Interviewer: The target is a DUF968 domain-containing protein from Sphingomonas, and the binder is a nanobody.

Target sequence: MKSAKADAGLRCRQHLQWIRGHVCAVCGTRGDEANKIEAAHVRRAANSGVSIKPSDAYTVPLCAACHRESHRGEKSFEAKNNVDLMAIAQGLYRKSPHRLNLADPWGA

Starting nanobody: QLQLVESGGGLVQAGGSMRLSCAASGTIIDYAIGWHRQAPGKQRELVAKIIGRSASYDDSVKGRFTISRDNTKNTVYLQMNSLKVEDTAVYYCAADDLWEPGKRYWGQGTQVTVSS

The two are predicted to dock like this:
Amino acid sequence: MKSAKADAGLRCRQHLQWIRGHVCAVCGTRGDEANKIEAAHVRRAANSGVSIKPSDAYTVPLCAACHRESHRGEKSFEAKNNVDLMAIAQGLYRKSPHRLNLADPWGA
Amino acid sequence: QLQLVESGGGLVQAGGSMRLSCAASGTIIDYAIGWHRQAPGKQRELVAKIIGRSASYDDSVKGRFTISRDNTKNTVYLQMNSLKVEDTAVYYCAADDLWEPGKRYWGQGTQVTVSS
Repeated sequence: MKSAKADAGLRCRQHLQWIRGHVCAVCGTRGDEANKIEAAHVRRAANSGVSIKPSDAYTVPLCAACHRESHRGEKSFEAKNNVDLMAIAQGLYRKSPHRLNLADPWGA
Repeated sequence: QLQLVESGGGLVQAGGSMRLSCAASGTIIDYAIGWHRQAPGKQRELVAKIIGRSASYDDSVKGRFTISRDNTKNTVYLQMNSLKVEDTAVYYCAADDLWEPGKRYWGQGTQVTVSS
């Protein structure tokens, strides 16, 4: 069930586009037409029960190749590449010119 | 503004080795650092890239070139082994900011000439 009202503070197209302008957080590529930079949601930020993707605040830039690899197992992907995707998402959210359009998941 | 200065280029015989250095004016942990090269009449191409401890390479140099970094010296290296005449180019280092989109800094380049 999708509603525009239910997405308030959870979705920001401009933030995702801003994320896509960065190099891949894992391999550092600027991307190209065959391997574009995607706004990858940090999967473990989703709660159990309902298959709803996390808030757009929980996004990192990954090239398509790294993004596919991360979907095969997020924790093993992080260990293999020595990265903390949640920490990266938090740092990017704090710098985003669009952050006020997203409810702050770290400002409790 | 991050400044990058390459060094270590020169003339080397085919089959030889050479190490390039890219010294940065500040801390390099917030950047993905790459080595690019441009041969006469060709477009500049990425050769190797390092982010954190993760390195990647163009297929033409895999097994021959090694990129590495020393964060305490703010320096990135390119060790080039088994050099070929085709590796002749100006080599540039580039730093891509991990936190600000589209921001990239370039060095001035260093010439590598491989003679047969």

Where do they meet?

Designer: The site spans the target's H22 to R30 loop and nearby helices. All structures and binding effects here are computed, not measured. Numbering runs sequentially along each chain, without an antibody scheme, and residues are the nanobody's unless I call them the target's.

Interviewer: What happens in the first trial, D96→P + D97→S in CDR3?

Designer: It ranks far lower than the start. D96 lies against target V23 and forms a salt bridge with target R30, while D97 only grazes that valine. Proline removes the charge and constrains the backbone, which may be why no reliable binding arrangement emerges.

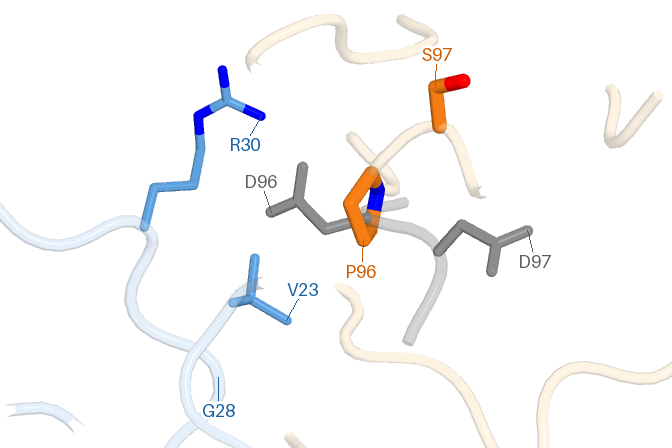
D96→P + D97→S near target V23 and R30, with old side chains gray, new ones orange and target residues blue. Dashes in these pictures mark polar contacts in a single prediction; the text counts only contacts that most of the models share.

Interviewer: And L98→Y + P101→L + R104→Q?

Designer: The calculation strongly disfavors it. L98 makes little contact, but P101 rests on target W18, G21 and H22, and R104 leans on target R30 despite their like charges. Losing proline's rigidity could loosen CDR3, though the swaps cannot be judged separately.

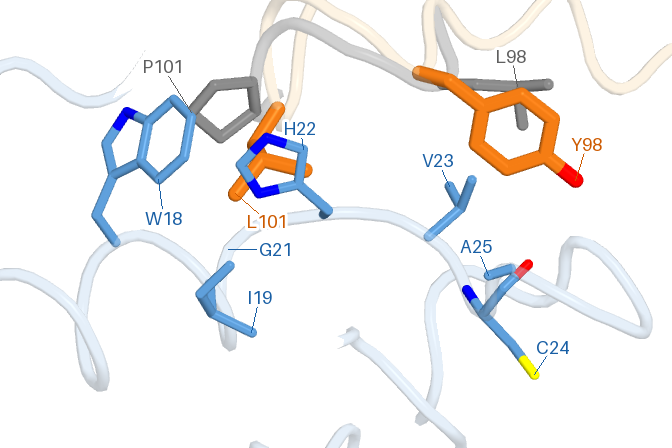
P101→L and L98→Y beside target W18, G21, H22 and V23.

Interviewer: What about S54→E + L98→H?

Designer: The modelled interaction gets much weaker. S54, in CDR2, only brushes target V26, and L98 skims target H22, V23 and L92. Such light contacts don't explain the drop.

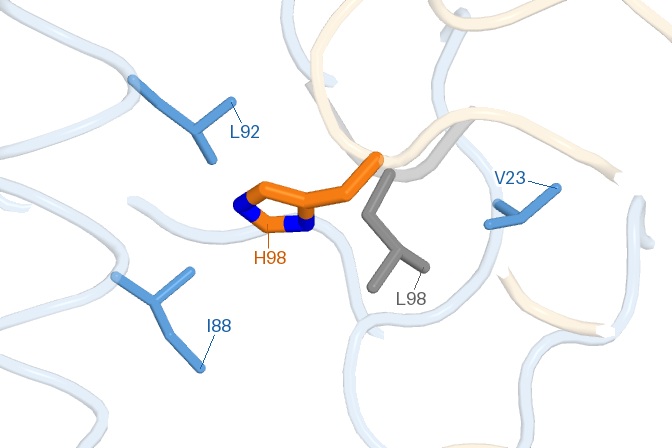
L98→H with target V23, I88 and L92.

Interviewer: How does E100→N + P101→E + G102→E fare?

Designer: Its predicted effect is strongly negative. E100 hardly reaches the target, but P101 sits against it and G102 makes a backbone-to-backbone hydrogen bond with target G21. Proline and glycine have unusual backbone preferences, so two glutamates may reshape this turn.

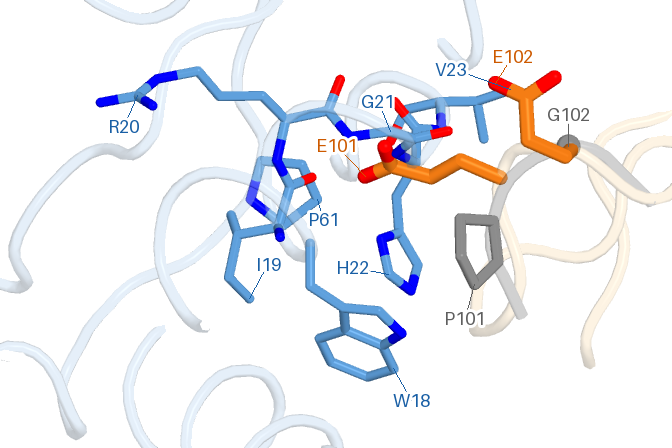
P101→E and G102→E near target W18, G21 and H22.

Interviewer: And R53→Q + D96→Y?

Designer: That is far less likely to bind, by the model. R53 only grazes target N82. The likelier cost is at D96, since a bulky, neutral tyrosine cannot keep the salt bridge to target R30.

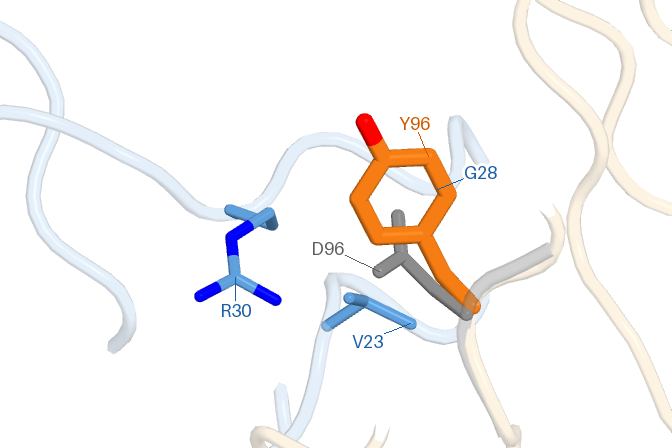
D96→Y beside target V23, G28 and R30.

Interviewer: What does S56→I + P101→H + R104→Y do?

Designer: It ranks much lower, so the start remains the current lead. S56 has scant contact with target C27, whereas P101 and R104 lie directly on the target. Aromatic rings may fit poorly there, but their placement is too uncertain to tell.

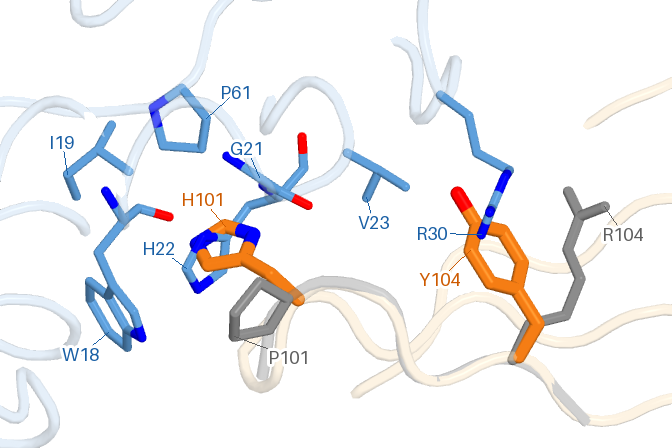
P101→H and R104→Y with target W18, H22 and R30.

Interviewer: How about K49→L + D97→S?

Designer: This ranks higher and becomes the current lead. In CDR2, K49 hydrogen-bonds to the backbone of target G28; leucine gives up that bond but stays against the glycine. S97 brushes target V23 as the aspartate does. Removing two charges may make it cheaper to shed water at the interface, although neither swap is isolated.

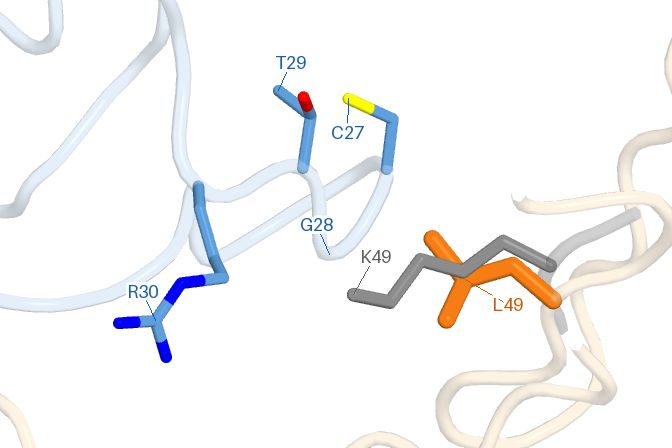
K49→L beside target C27, G28, T29 and R30.

Interviewer: From there, what comes of L49→S + L98→S?

Designer: The modelled interaction weakens sharply. L49 covers target G28, and L98 lightly touches the target around V23. Two small, polar serines remove hydrophobic bulk that may support either the interface or the nanobody's own loops.

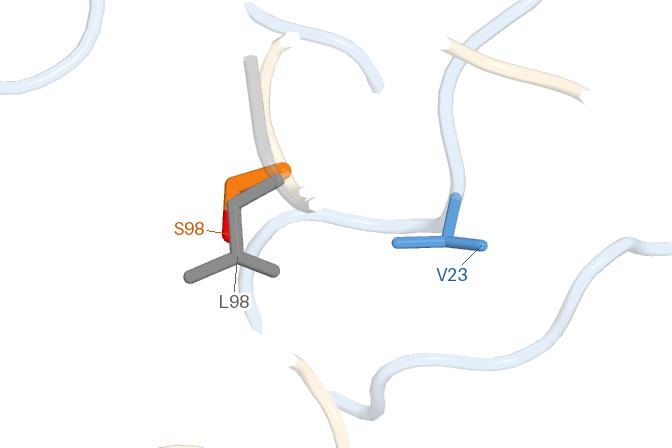
L98→S near target V23.

Interviewer: And W99→D + P101→R + G102→S?

Designer: It is heavily disfavored by the calculation. W99 lies on target G91, L92 and K95, with a backbone hydrogen bond to target H22. Aspartate offers no comparable nonpolar surface, a plausible cost alongside losing P101. G102 now makes only faint contact with target G21.

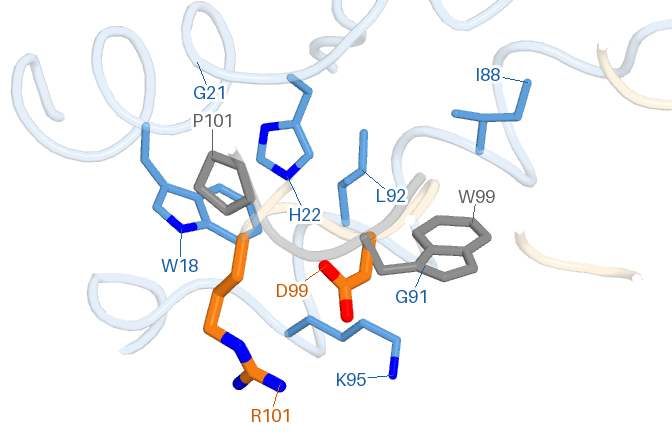
W99→D and P101→R among target W18, H22, G91, L92 and K95.

Interviewer: What about L49→E + L98→F?

Designer: The predicted effect is large and negative. Glutamate puts an acid where leucine meets target G28, while phenylalanine enlarges a side chain with little target contact. Buried charge or crowding could be responsible.

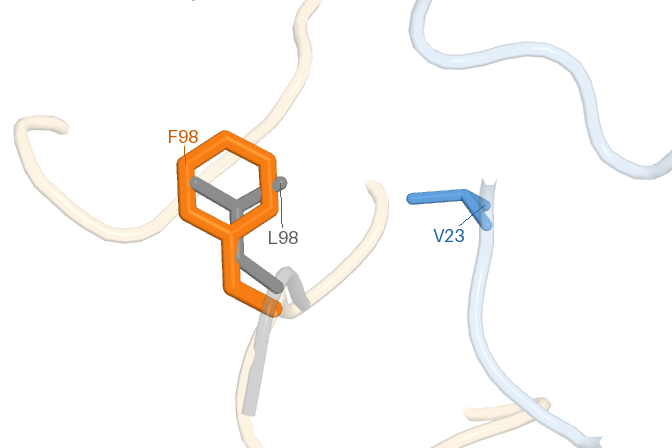
L98→F next to target V23.

Interviewer: Where does D96→E + L98→Y + P101→T rank?

Designer: Far lower than the current lead. Glutamate keeps the charge that pairs with target R30, but reaches farther. With L98 enlarged and the proline on target W18 also replaced, I can't say whether that extra length matters.

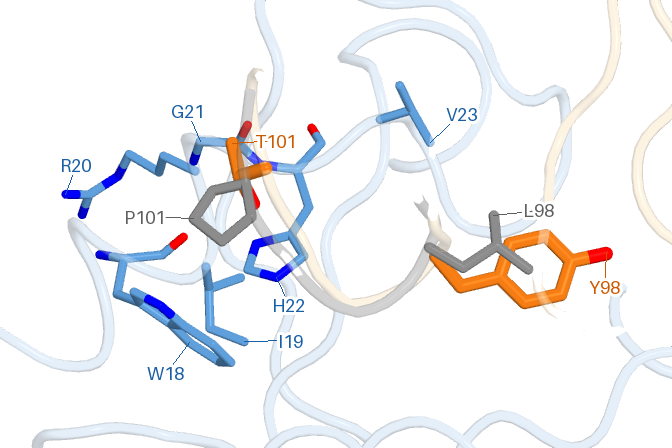
P101→T and L98→Y near target W18, H22 and V23.

Interviewer: And W99→T + R104→E?

Designer: By the model, binding becomes much less likely. Glutamate might be expected to suit target R30 better than arginine does, yet no dependable complex appears. Threonine's inability to cover the target helix as tryptophan does may outweigh any benefit.

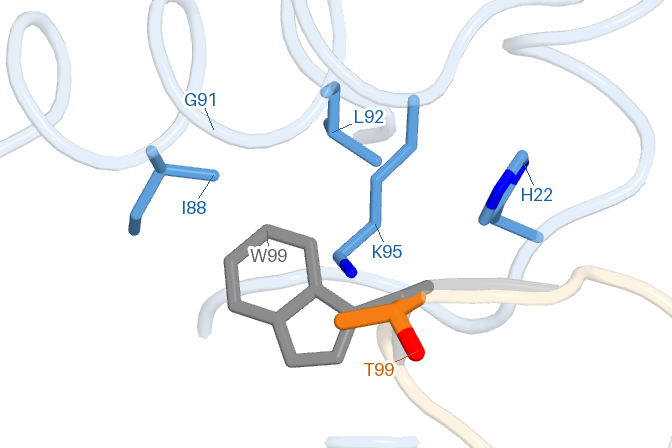
W99→T facing target I88, G91, L92 and K95.

Interviewer: What happens with I51→L + R104→K?

Designer: The calculation favors it, and both swaps carry forward. Like isoleucine, L51 lies along target A25 through G28. K104 stays near target R30 but no longer rests on it. Elsewhere, A32 gains contact with target G28, L49 reaches target T29, and R53 hydrogen-bonds to the backbone of target A79. That suggests the nanobody settles a little differently.

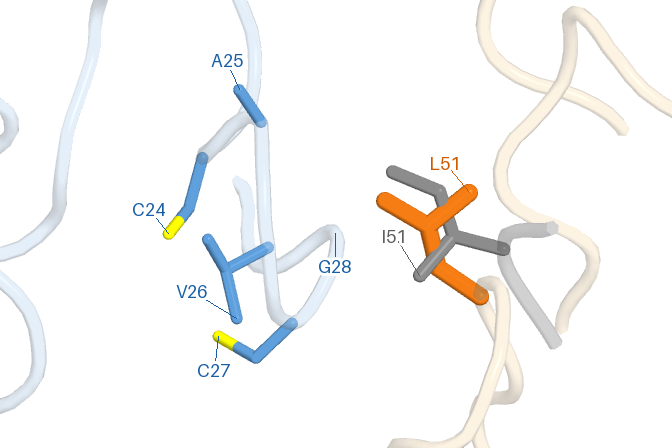
I51→L along target A25, V26, C27 and G28.

Interviewer: How does W99→Y + P101→N compare?

Designer: It ranks much lower. In the current lead, W99 spans target I88, G91, L92 and K95. Tyrosine's smaller ring may cover less, and asparagine may not replace proline against target W18.

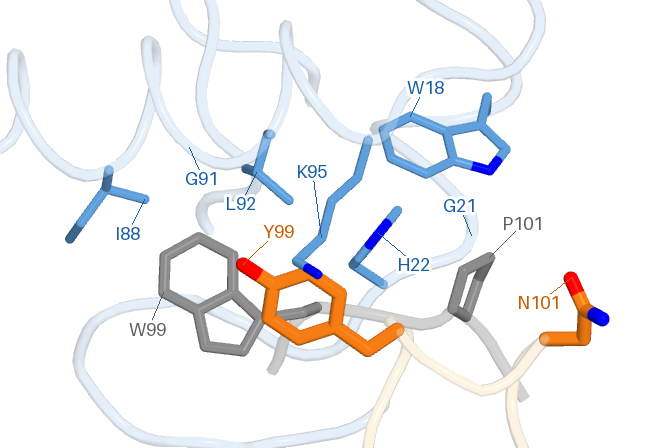
W99→Y + P101→N with target W18, H22, I88 and L92.

Interviewer: And L51→V + S97→E?

Designer: The modelled interaction becomes far weaker. Valine may be too short to reproduce leucine's contacts with the target loop. Glutamate also returns a negative charge to position 97, near hydrophobic target V23. Either could contribute.

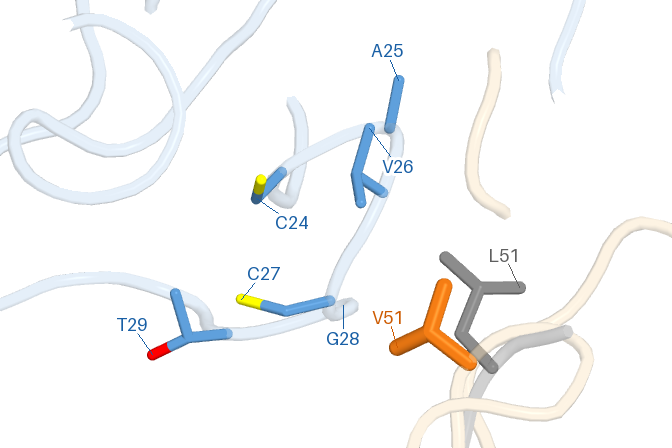
L51→V beside target A25 through G28.

Interviewer: What about W99→M + G102→Q?

Designer: The calculation disfavors that by a wide margin. Methionine is hydrophobic but lacks the broad, flat face that tryptophan lays on the target helix. Glutamine may also strain the turn near target G21.

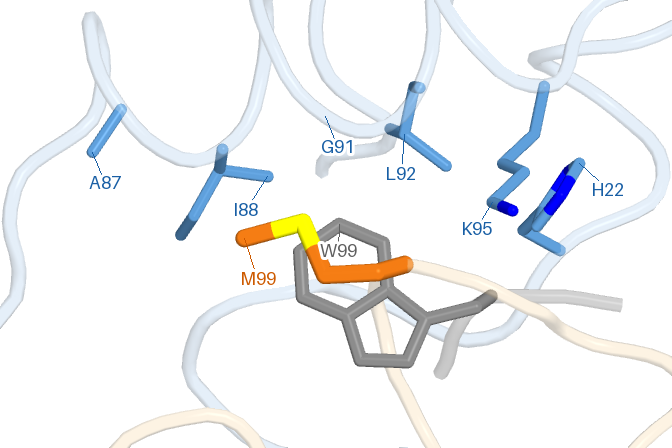
W99→M against target I88, G91, L92 and K95.

Interviewer: What does S54→R + K103→V + K104→R give?

Designer: A positive predicted effect, making this the current lead. S54 touches only target C27, whereas R54 lies across target V26 and C27, forms a salt bridge with target E69 and hydrogen-bonds to target N81. Position 103 has no lasting target contact either way, and the restored R104 again leans on target R30. The new R54 contacts are an attractive explanation, but three swaps share this result.

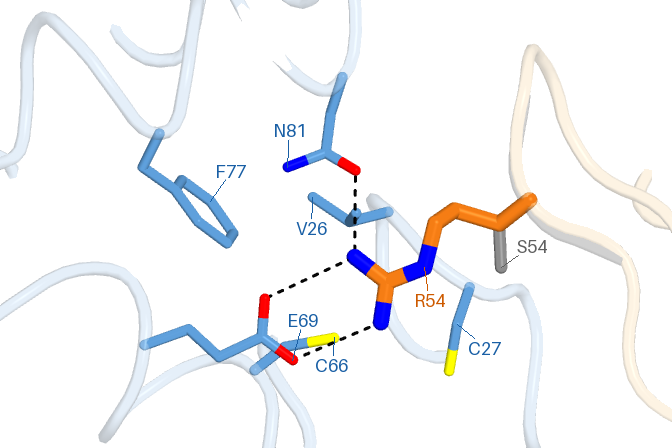
S54→R with target V26, C27, E69 and N81.

Interviewer: And D96→G + S97→F?

Designer: That trial ranks far lower. Glycine removes the side chain that meets target V23 and pairs with target R30, and phenylalanine adds bulk next door. As with proline and tyrosine at 96, the lost salt bridge is a reasonable suspect.

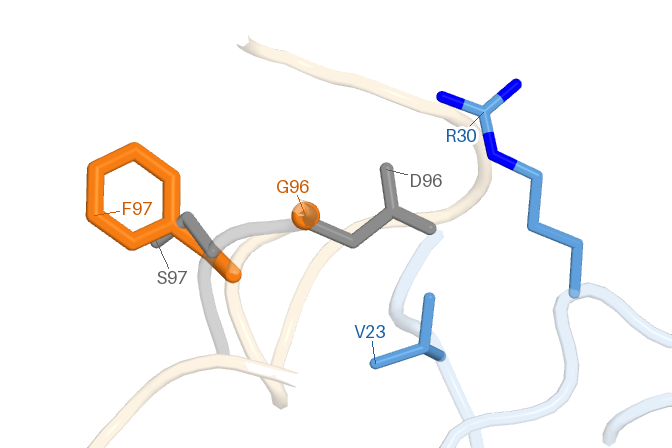
D96→G + S97→F near target V23 and R30.

Interviewer: How does R54→S + P101→T fare?

Designer: The modelled interaction gets weaker, so the current lead stays. Serine keeps contact with target C27 but loses target V26, E69 and N81. Threonine holds on to target G21 and H22 but loses target W18. Both losses may count, though a complex is still predicted without the proline.

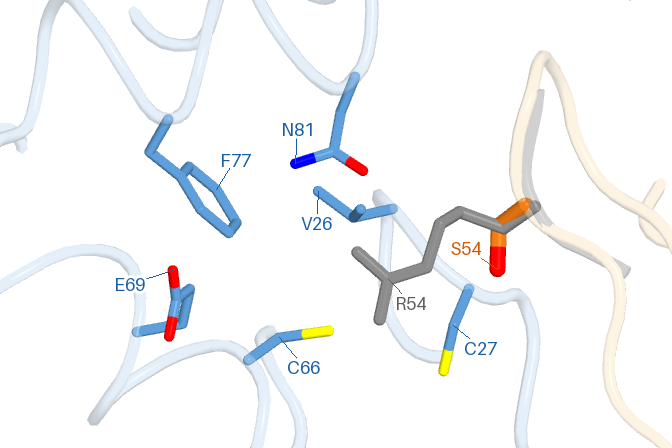
R54→S beside target V26, C27, E69 and N81.

Interviewer: Which design is best overall?

Designer: The one carrying K49→L + I51→L + S54→R + D97→S + K103→V. It ranks far higher than the start, and its interface is predicted with confidence.

Final nanobody: QLQLVESGGGLVQAGGSMRLSCAASGTIIDYAIGWHRQAPGKQRELVALILGRRASYDDSVKGRFTISRDNTKNTVYLQMNSLKVEDTAVYYCAADSLWEPGVRYWGQGTQVTVSS

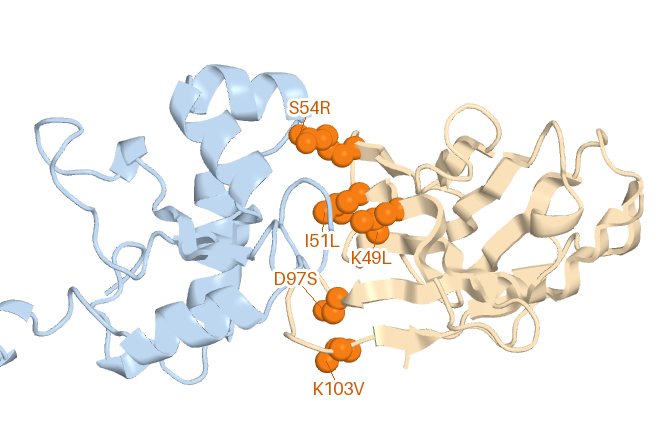
The final complex, with the target pale blue, the nanobody pale orange and side chains that differ from the start as orange spheres.

Interviewer: So what does this target want from a binder?

Designer: In CDR2, the predictions favor leucines at 49 and 51 over the target's A25 to T29 stretch, and an arginine at 54 that reaches target E69 and N81. R53 adds a hydrogen bond, to the backbone of target K80 in the final complex. In CDR3, they favor keeping aspartate at 96 for target R30, tryptophan at 99 for the target's I88 to K95 helix, and proline at 101 against target W18, G21 and H22. Arginine and lysine are both tolerated at 104, despite the nearby positive charge.

They argue against removing the acid at 96, shrinking 99 or 51, putting serine or glutamate at 49, and replacing L98 or G102, light as those two contacts are. Every trial combines swaps, so each preference for a single position remains an inference.